# Editing a minibinder against an SseB domain protein

Our target was the SseB protein N-terminal domain-containing protein from unclassified Bacillota: MANSELSQQQIDQISRMGIKKLIGKYSRSQGKDQQSLTMLLEQLAKTPMYFAVQKNGASSAMLNFITLTVNNQVFIPIFTDPDEFGKLKDQCDCVCLKPMDYFQMLVDNKRHAVVNPFGTYFLMWPELVRDHMLPYMKEAADFEREQNPDFKPIS

We began with this minibinder: MKLSFEEIGEKQQKLQKEFDEAVRKAMEENGVDAADAVLVYINQNDKLYFYDKKTGKLIIKKRQ

The predicted pose of the binder on its target:
């Protein structure tokens, strides 16, 4: 069992730093390193990420994401760590969302995402999420169900 | 159609070129020095936010 000394928060932090490193490796290959791409997509599909939201308070039933609009496409900035926020931290709140919380929203609303927009970045478009990332997310969910044979749905 | 991993790489590079060009254009249209600035575009109340790497400050412009 991989649960001796590390909290889930610590595991997620390690995964996010791995994502940041994979973005760098993929970028240096100019999009040609298929192994780093595969690993990057898999990690993004299972790892909670940081988002910037408007400072109107988190008690709202709706999150007001800070967005970028480029060529009439809406990009949602996503961050591996609070340091990637730069000076945005004074203008917004930070929330952490799971792929289950936002992948389908990107697909359904035809939104792009940009991971770490202030540095070496990675772009996610709706079809990439739909075709190459949702399957990884579903596999991770299925794997957890298989590890708990007495699992009962939460109602 | 589902893209191959090679096609994903090609699209990533094409979109990054378009993204960088659109950011540069937004900086020019708003009088922001493009040398060390990065667009952080907050589409709330028609505001544009630029992160100036040289000064470490956010530059706020109203969308025209």
């Amino acid at each position: 069992m991989a649960n001796s000394e590390l909290s889930q928060q610590q595991i997620d932090q390690i995964s996010r730093m791995g994502i940041k490193k994979l973005i760098g490796k993929y970028s240096r290959s100019q999009g040609k390193d298929q192994q780093s791409l595969t690993m990057l997509l898999e990690q993004l599909a299972k790892t909670p990420m940081y988002f910037a939201v408007q400072k109107n308070g988190a008690s709202s039933a709706m999150l007001n994401f800070i967005t970028l609009t480029v060529n009439n496409q809406v990009f949602i900035p996503i961050f591996t760590d609070p340091d990637e926020f730069g000076k945005l931290k004074d203008q917004c709140d930070c929330v952490c969302l799971k792929p289950m919380d936002y992948f389908q929203m990107l697909v359904d609303n035809k939104r792009h995402a940009v991971v770490n927009p202030f540095g070496t970045y990675f772009l996610m478009w709706p079809e990439l999420v739909r075709d190459h990332m949702l399957p990884y997310m579903k596999e991770a969910a299925d794997f957890e169900r298989e590890q708990n044979p007495d699992f009962k749905p939460i109602s | 159609m589902k893209l191959s991993f090679e096609e994903i790489g090609e699209k990533q590079q094409k979109l990054q070129k378009e993204f960088d060009e659109a950011v540069r254009k937004a900086m020019e249209e708003n009088g922001v020095d493009a040398a060390d600035a990065v667009l952080v575009y907050i589409n709330q109340n028609d505001k544009l936010y630029f992160y100036d790497k040289k000064t470490g400050k956010l530059i706020i412009k109203k969308r025209q």

Every structure and binding outcome here was computed, and none was measured.

## Leu58Tyr

Leu58, on the binder's second strand, rested against target Leu88. Changing it to tyrosine presumably made a superior binder, and this mutant became the template, the best design so far, on which further edits were made.

The pose shifted. The ring met target Phe65, Leu97, Asp101, Tyr102 and Met105, and the hydroxyl hydrogen-bonded to the Asp101 backbone. That largely hydrophobic patch may have suited an aromatic side chain, though contacts changed elsewhere too.

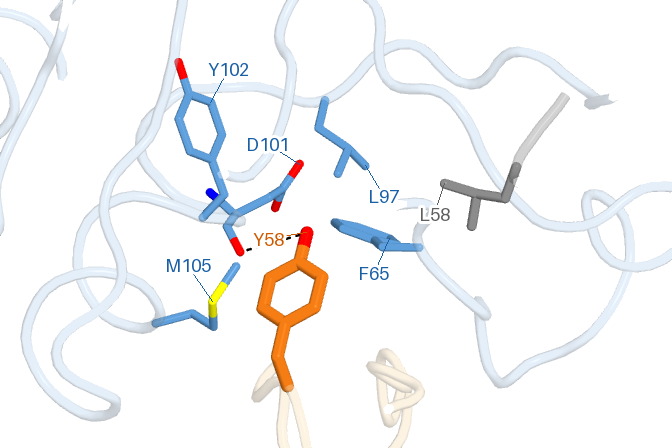
Leu58Tyr, with the old binder laid onto the new pose, the old side chain gray, the new orange, and target Phe65, Asp101 and Met105 blue. These views use one predicted model apiece and draw its polar contacts as dashes; the text goes by what most predictions agree on, which may be fewer bonds.

## Asp20His, Asp36Trp and Leu39Trp

On the binder's first helix, Asp20 hydrogen-bonded to target Tyr121. On its second, Asp36 formed a salt bridge with target Lys87, and Leu39 touched target Lys87, Leu88 and Phe118. A histidine and two tryptophans here seemed to hurt predicted binding, so we kept the template.

The tryptophans reached target Gln91, but the salt bridge vanished and His20 only grazed target Tyr121. Those polar losses may have mattered, but we could not blame any one edit.

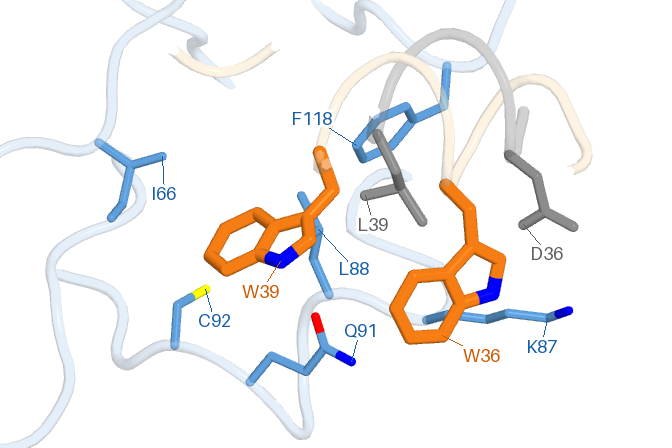
Leu39Trp and Asp36Trp beside target Ile66, Lys87, Leu88 and Gln91.

## Leu3Ile

Leu3, in the binder's opening loop, hydrogen-bonded through its backbone to target His132. With isoleucine there, the mutant roughly matched the template in the predictions and was not kept. It touched target Trp125 and retained the backbone bond, which probably depended little on side-chain branching.

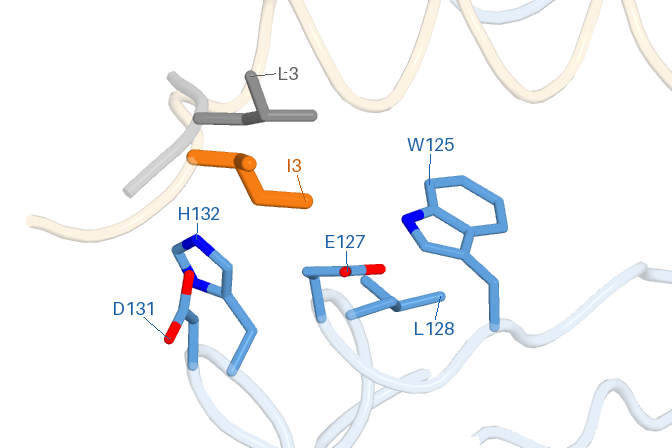
Leu3Ile beside target Trp125 and His132.

## Phe5Lys

Phe5, on the binder's first helix, lay against target Gln34, Leu37 and His132. The lysine mutant looked neither better nor worse in the model, and the template stayed. Lysine retained target Gln34 and Leu37 as neighbours and hydrogen-bonded to target Thr38, perhaps offsetting the lost ring.

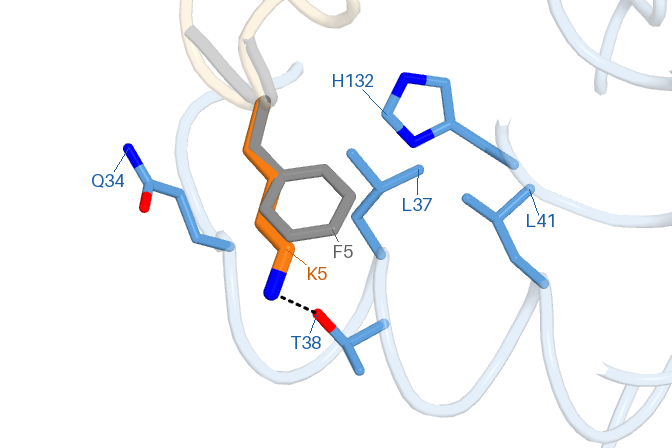
Phe5Lys beside target Gln34, Leu37, Thr38 and His132.

## Leu15Phe

Further along that helix, Leu15 touched target Trp125. Phenylalanine here was predicted to be severely detrimental to binding and was dropped. The mutant could not be placed on the target with confidence, leaving us no contacts to explain why.

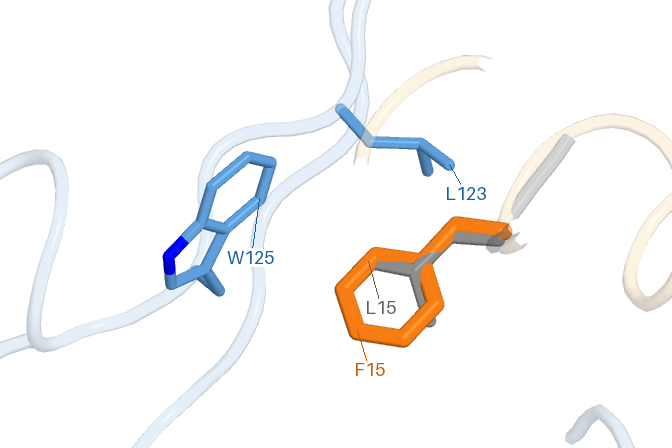
Leu15Phe beside target Leu123 and Trp125.

## Asn43Glu

Asn43, on the binder's second helix, shared a backbone hydrogen bond with target Thr67 and also bonded to target Thr69. With glutamate, affinity was expected to decrease, so the template stood.

The pose shifted, Glu43 found no lasting partner, and binder Asp36 lost its salt bridge. In this template, the amide may have supported bonds that a carboxylate, unable to donate hydrogen bonds, could not.

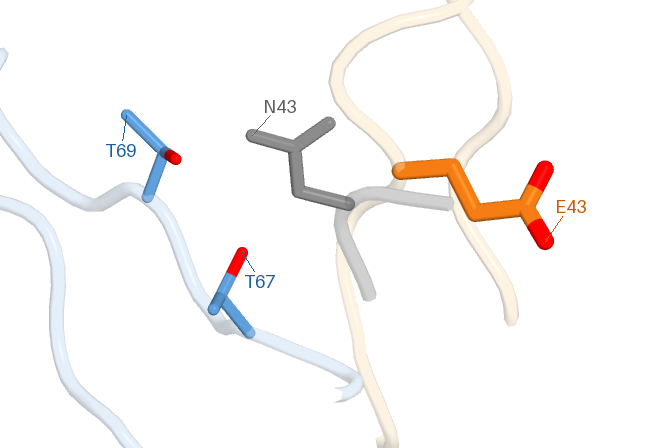
Asn43Glu beside target Thr67 and Thr69.

## Leu48Thr

Leu48, on the binder's first strand, leaned on target Asn64. Threonine presumably made the binder superior to the template, and we carried it forward.

Thr48 touched the same residue, so local contacts did not explain the gain. Elsewhere, some contacts dropped away while binder Phe19, Ala35 and Val38 gained target Leu68, Lys87 and Pro117, respectively.

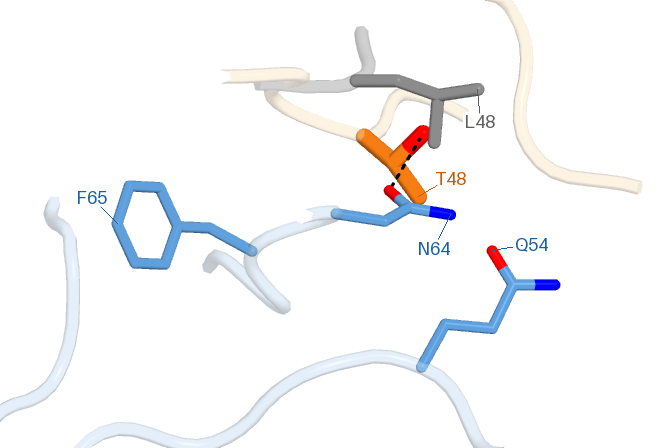
Leu48Thr beside target Gln54, Asn64 and Phe65.

## Tyr49Phe, Phe50Ala and Tyr58Gly

These edits all fell on the binder's strands. Tyr49 paired backbones with target Phe65 and nestled against it, Ile76 and Met105. Binder Phe50 touched target Met62 and Asn64, while binder Tyr58 by now touched target Met105 and Asn109. The mutant outperformed the template in the predictions and replaced it.

Phe49 kept those contacts and added target Asn109 and Arg111. Ala50 only brushed the target, and the Gly58 backbone bonded to target Asn109. Removing bulk may have let the strands settle, although no edit was isolated. Evidently the ring at position 58 was dispensable in this combination.

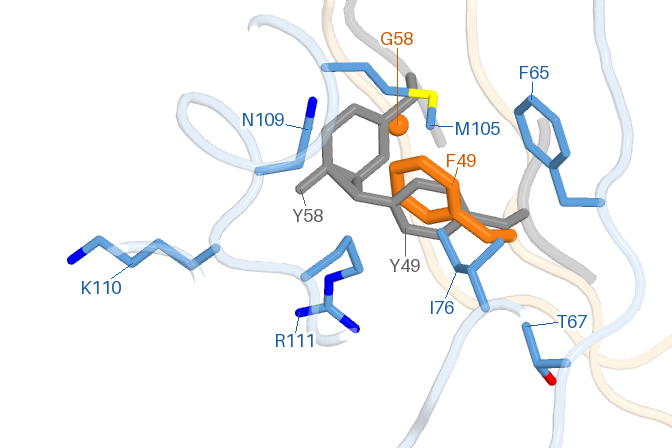
Tyr49Phe and Tyr58Gly beside target Phe65, Ile76, Met105 and Asn109.

## Glu6Thr, Leu39Asp and Phe49Tyr

Binder Glu6, on the first helix, had no steady partner, Leu39 touched target Phe118, and Phe49 occupied the patch around target Phe65. With all three edits, the modelled mutant looked like a far worse binder and was discarded.

Thr6 stayed free, Asp39 touched target Lys87 instead of Phe118, and Tyr49 kept its contacts while adding a hydrogen bond to target Asn109. Putting a charge in place of hydrophobic Leu39 was a plausible cause, but it was not tested alone.

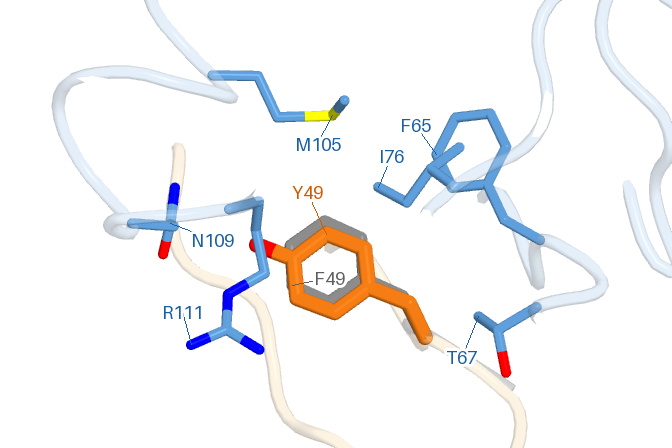
Phe49Tyr beside target Phe65, Met105, Asn109 and Arg111.

## Asn43Glu

In the current template, binder Asn43 only skimmed target Gln91. This time glutamate was predicted to be neutral for binding, and it was not adopted. Glu43 hydrogen-bonded to that glutamine. The edit probably cost less than before because Asn43 no longer had bonds to target Thr67 and Thr69 to lose.

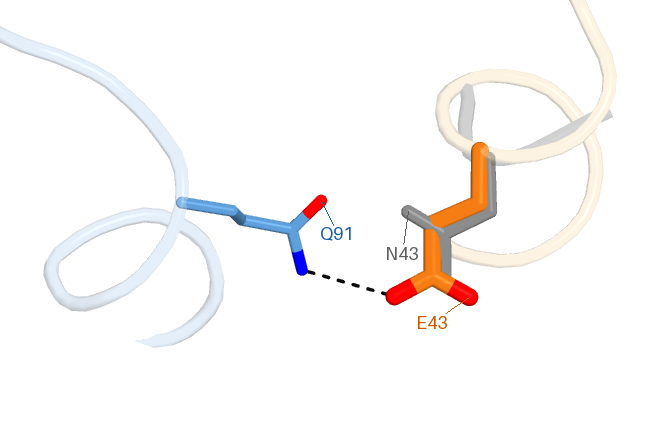
Asn43Glu beside target Gln91.

## Gln13Arg, Thr48Leu and Phe49Tyr

Gln13, on the binder's first helix, touched target Gln30. On its first strand, Thr48 touched target Gln54 and Phe65, and Phe49 paired backbones with the latter. With these three edits, affinity was expected to fall sharply, and we kept the template.

Arg13 bonded to the backbone of target Gln30, but Leu48 and Tyr49 made only glancing contact, and the backbone pairing at position 49 disappeared. The loosened strand likely explained the loss, whichever edits caused it.

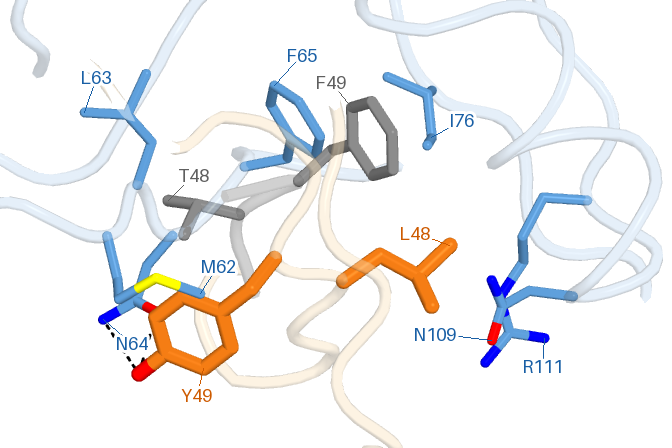
Phe49Tyr and Thr48Leu near target Leu63, Asn64 and Phe65, with the old binder laid onto the new pose.

## Leu15Phe

Binder Leu15 still rested on target Trp125. Phenylalanine now presumably left binding on par with the template, which stayed.

The ring lay among target Phe75, Val114, Tyr121 and Leu123, apparently trading one hydrophobic contact for others. Given the earlier steep loss, tolerance for this ring seemed to depend on the rest of the binder.

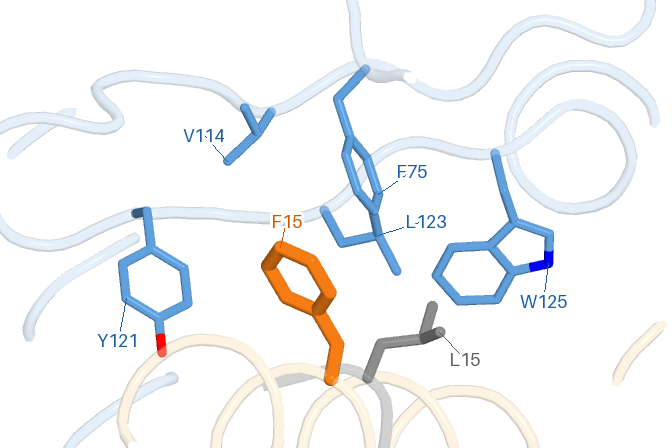
Leu15Phe beside target Phe75, Val114, Tyr121, Leu123 and Trp125.

## Lys2His, Lys53Gln and Gln64Asn

These were all binder loop positions. Lys2 touched target Asp131 and His132, Lys53 bonded to the backbone of target Ser59, Ser60 and Ala61, and Gln64 grazed target Gln54. Together, the edits seemed not to matter for predicted binding and were left behind.

His2 still touched target Asp131, and binder Asn64 bonded to target Gln54. Gln53 preserved the lysine's hydrogen bonds, suggesting they needed no positive charge.

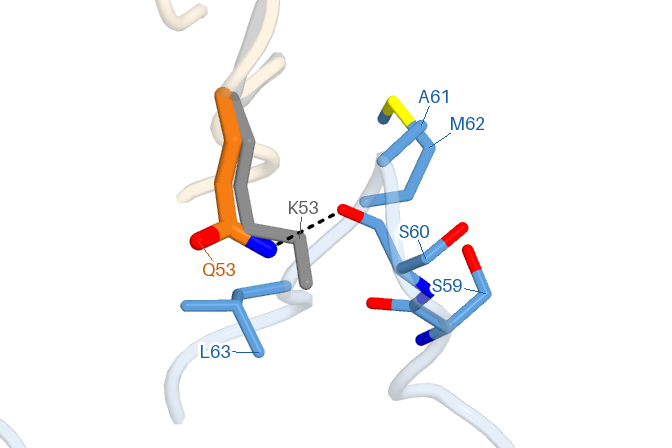
Lys53Gln beside target Ser59, Ser60, Ala61 and Leu63.

## Glu18Ser

Glu18, on the binder's first helix, scarcely reached target Asn71. The serine mutant about matched the template in computed binding and was not retained. Ser18 hydrogen-bonded to that asparagine, perhaps gaining little because such bonds compete with water.

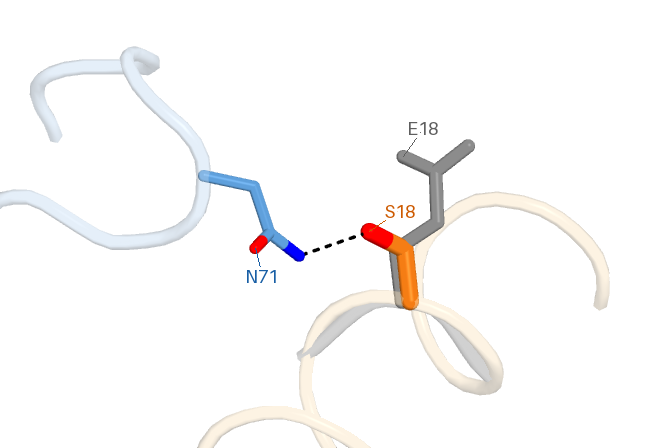
Glu18Ser beside target Asn71.

## Gln64Leu

Gln64, at the binder's C-terminus, brushed target Gln54. In the model, the leucine mutant looked like neither a better nor a worse binder, so glutamine stayed. Leucine made equally faint contact, suggesting that this position contributed little.

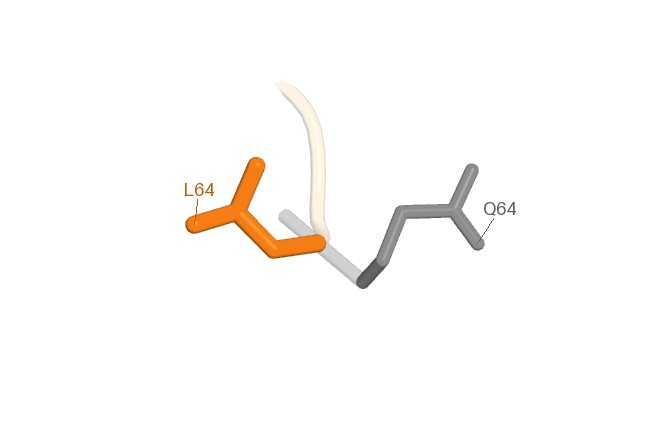
Gln64Leu, with no target residue close enough to draw.

## Glu18Ile

Here binder Glu18, with its light touch on target Asn71, became isoleucine. The edit was predicted to be neutral and was not kept. Ile18 settled against the asparagine, but as neither serine nor isoleucine helped, the position was probably peripheral.

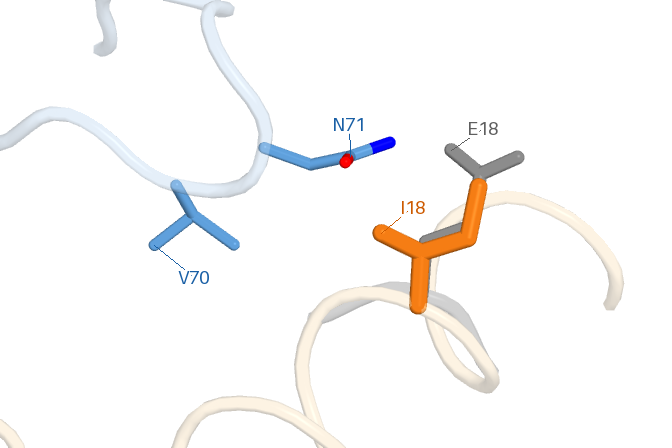
Glu18Ile beside target Val70 and Asn71.

## Glu6Met, Leu39Glu and Ile42Val

Binder Glu6 still lacked a steady partner. On the second helix, Leu39 touched target Phe118, and Ile42 sat against target Leu68, Leu88 and Phe118. With these edits, affinity was expected to decrease, and the template held.

Met6 grazed target Gln34, Glu39 touched target Lys87 instead of Phe118, and Val42 hardly reached target Leu88. Thinner hydrophobic packing was the likely cost, though we could not separate the edits.

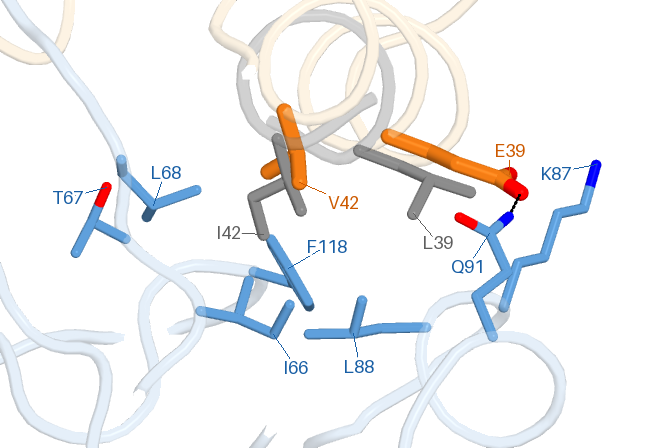
Ile42Val and Leu39Glu beside target Leu68, Lys87, Leu88 and Phe118.

## Thr48Trp

Binder Thr48 lay against target Gln54 and Phe65. Tryptophan presumably left the binder on par with the template, so threonine stayed.

The ring added target Asn64 and Ile66, while binder Leu3 and Gln12 lost contact with target Trp125. Those losses had appeared in other neutral mutants too, so the extra bulk seemed simply to be tolerated.

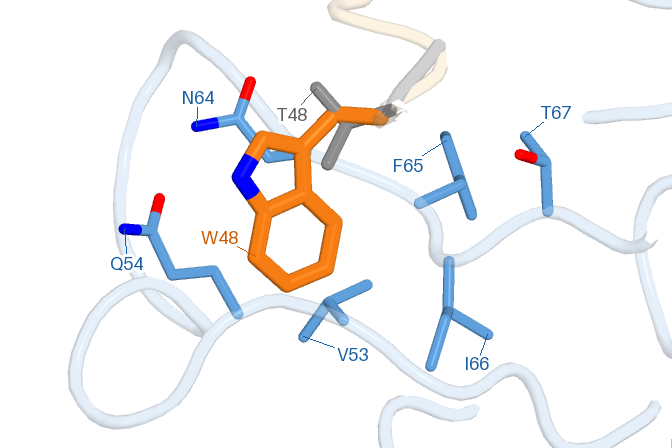
Thr48Trp beside target Gln54, Asn64, Phe65 and Ile66.

## Leu48Thr, Tyr49Phe, Phe50Ala and Leu58Gly

The best design carried these four edits and was predicted to bind far better than the starting one, with a confidently modelled interface.

Its sequence was: MKLSFEEIGEKQQKLQKEFDEAVRKAMEENGVDAADAVLVYINQNDKTFAYDKKTGKGIIKKRQ

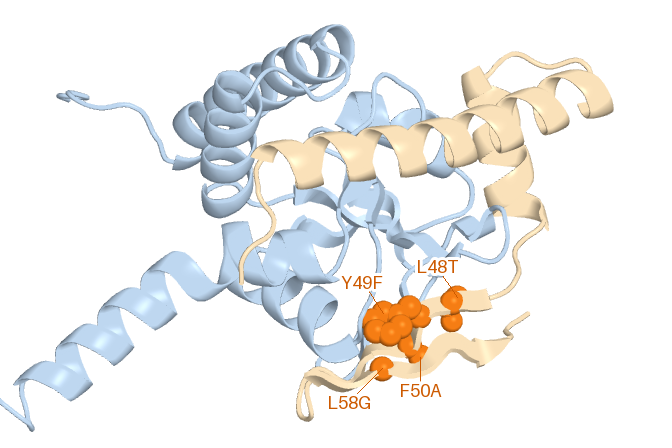
The whole final complex, with the target pale blue, the binder pale orange and the side chains that differ from the start as orange spheres.

So what did this target want? On the binder's first helix, the predictions favored a design with hydrophobic Ile8 and Leu15 against target Trp125, and Phe19 among target Leu68, Val70, Phe75, Val114 and Tyr121. Binder Gln12 and Asp20 supplied hydrogen bonds to target Leu123 and Tyr121, respectively. Of these positions, only 15 was edited alone.

On the second helix, they favored aliphatic Val38, Leu39 and Ile42 around target Phe118, with acidic Asp36 facing target Lys87. On the strands, they favored Phe49 against target Phe65, Ile76 and Met105, together with small residues at 50 and 58, and threonine or tryptophan at 48. Binder residues 49, 51 and 53 paired backbones with target Phe65, Leu63 and Ala61.

The predictions argued against loosening that pairing, putting an acid or tryptophan at binder position 39, or restoring tyrosine at 49, although each warning came from combined edits. Phenylalanine at 15 and glutamate at 43 were at best neutral, and the side chains tried at 2, 3, 5, 18, 53 and 64 brought no predicted gain.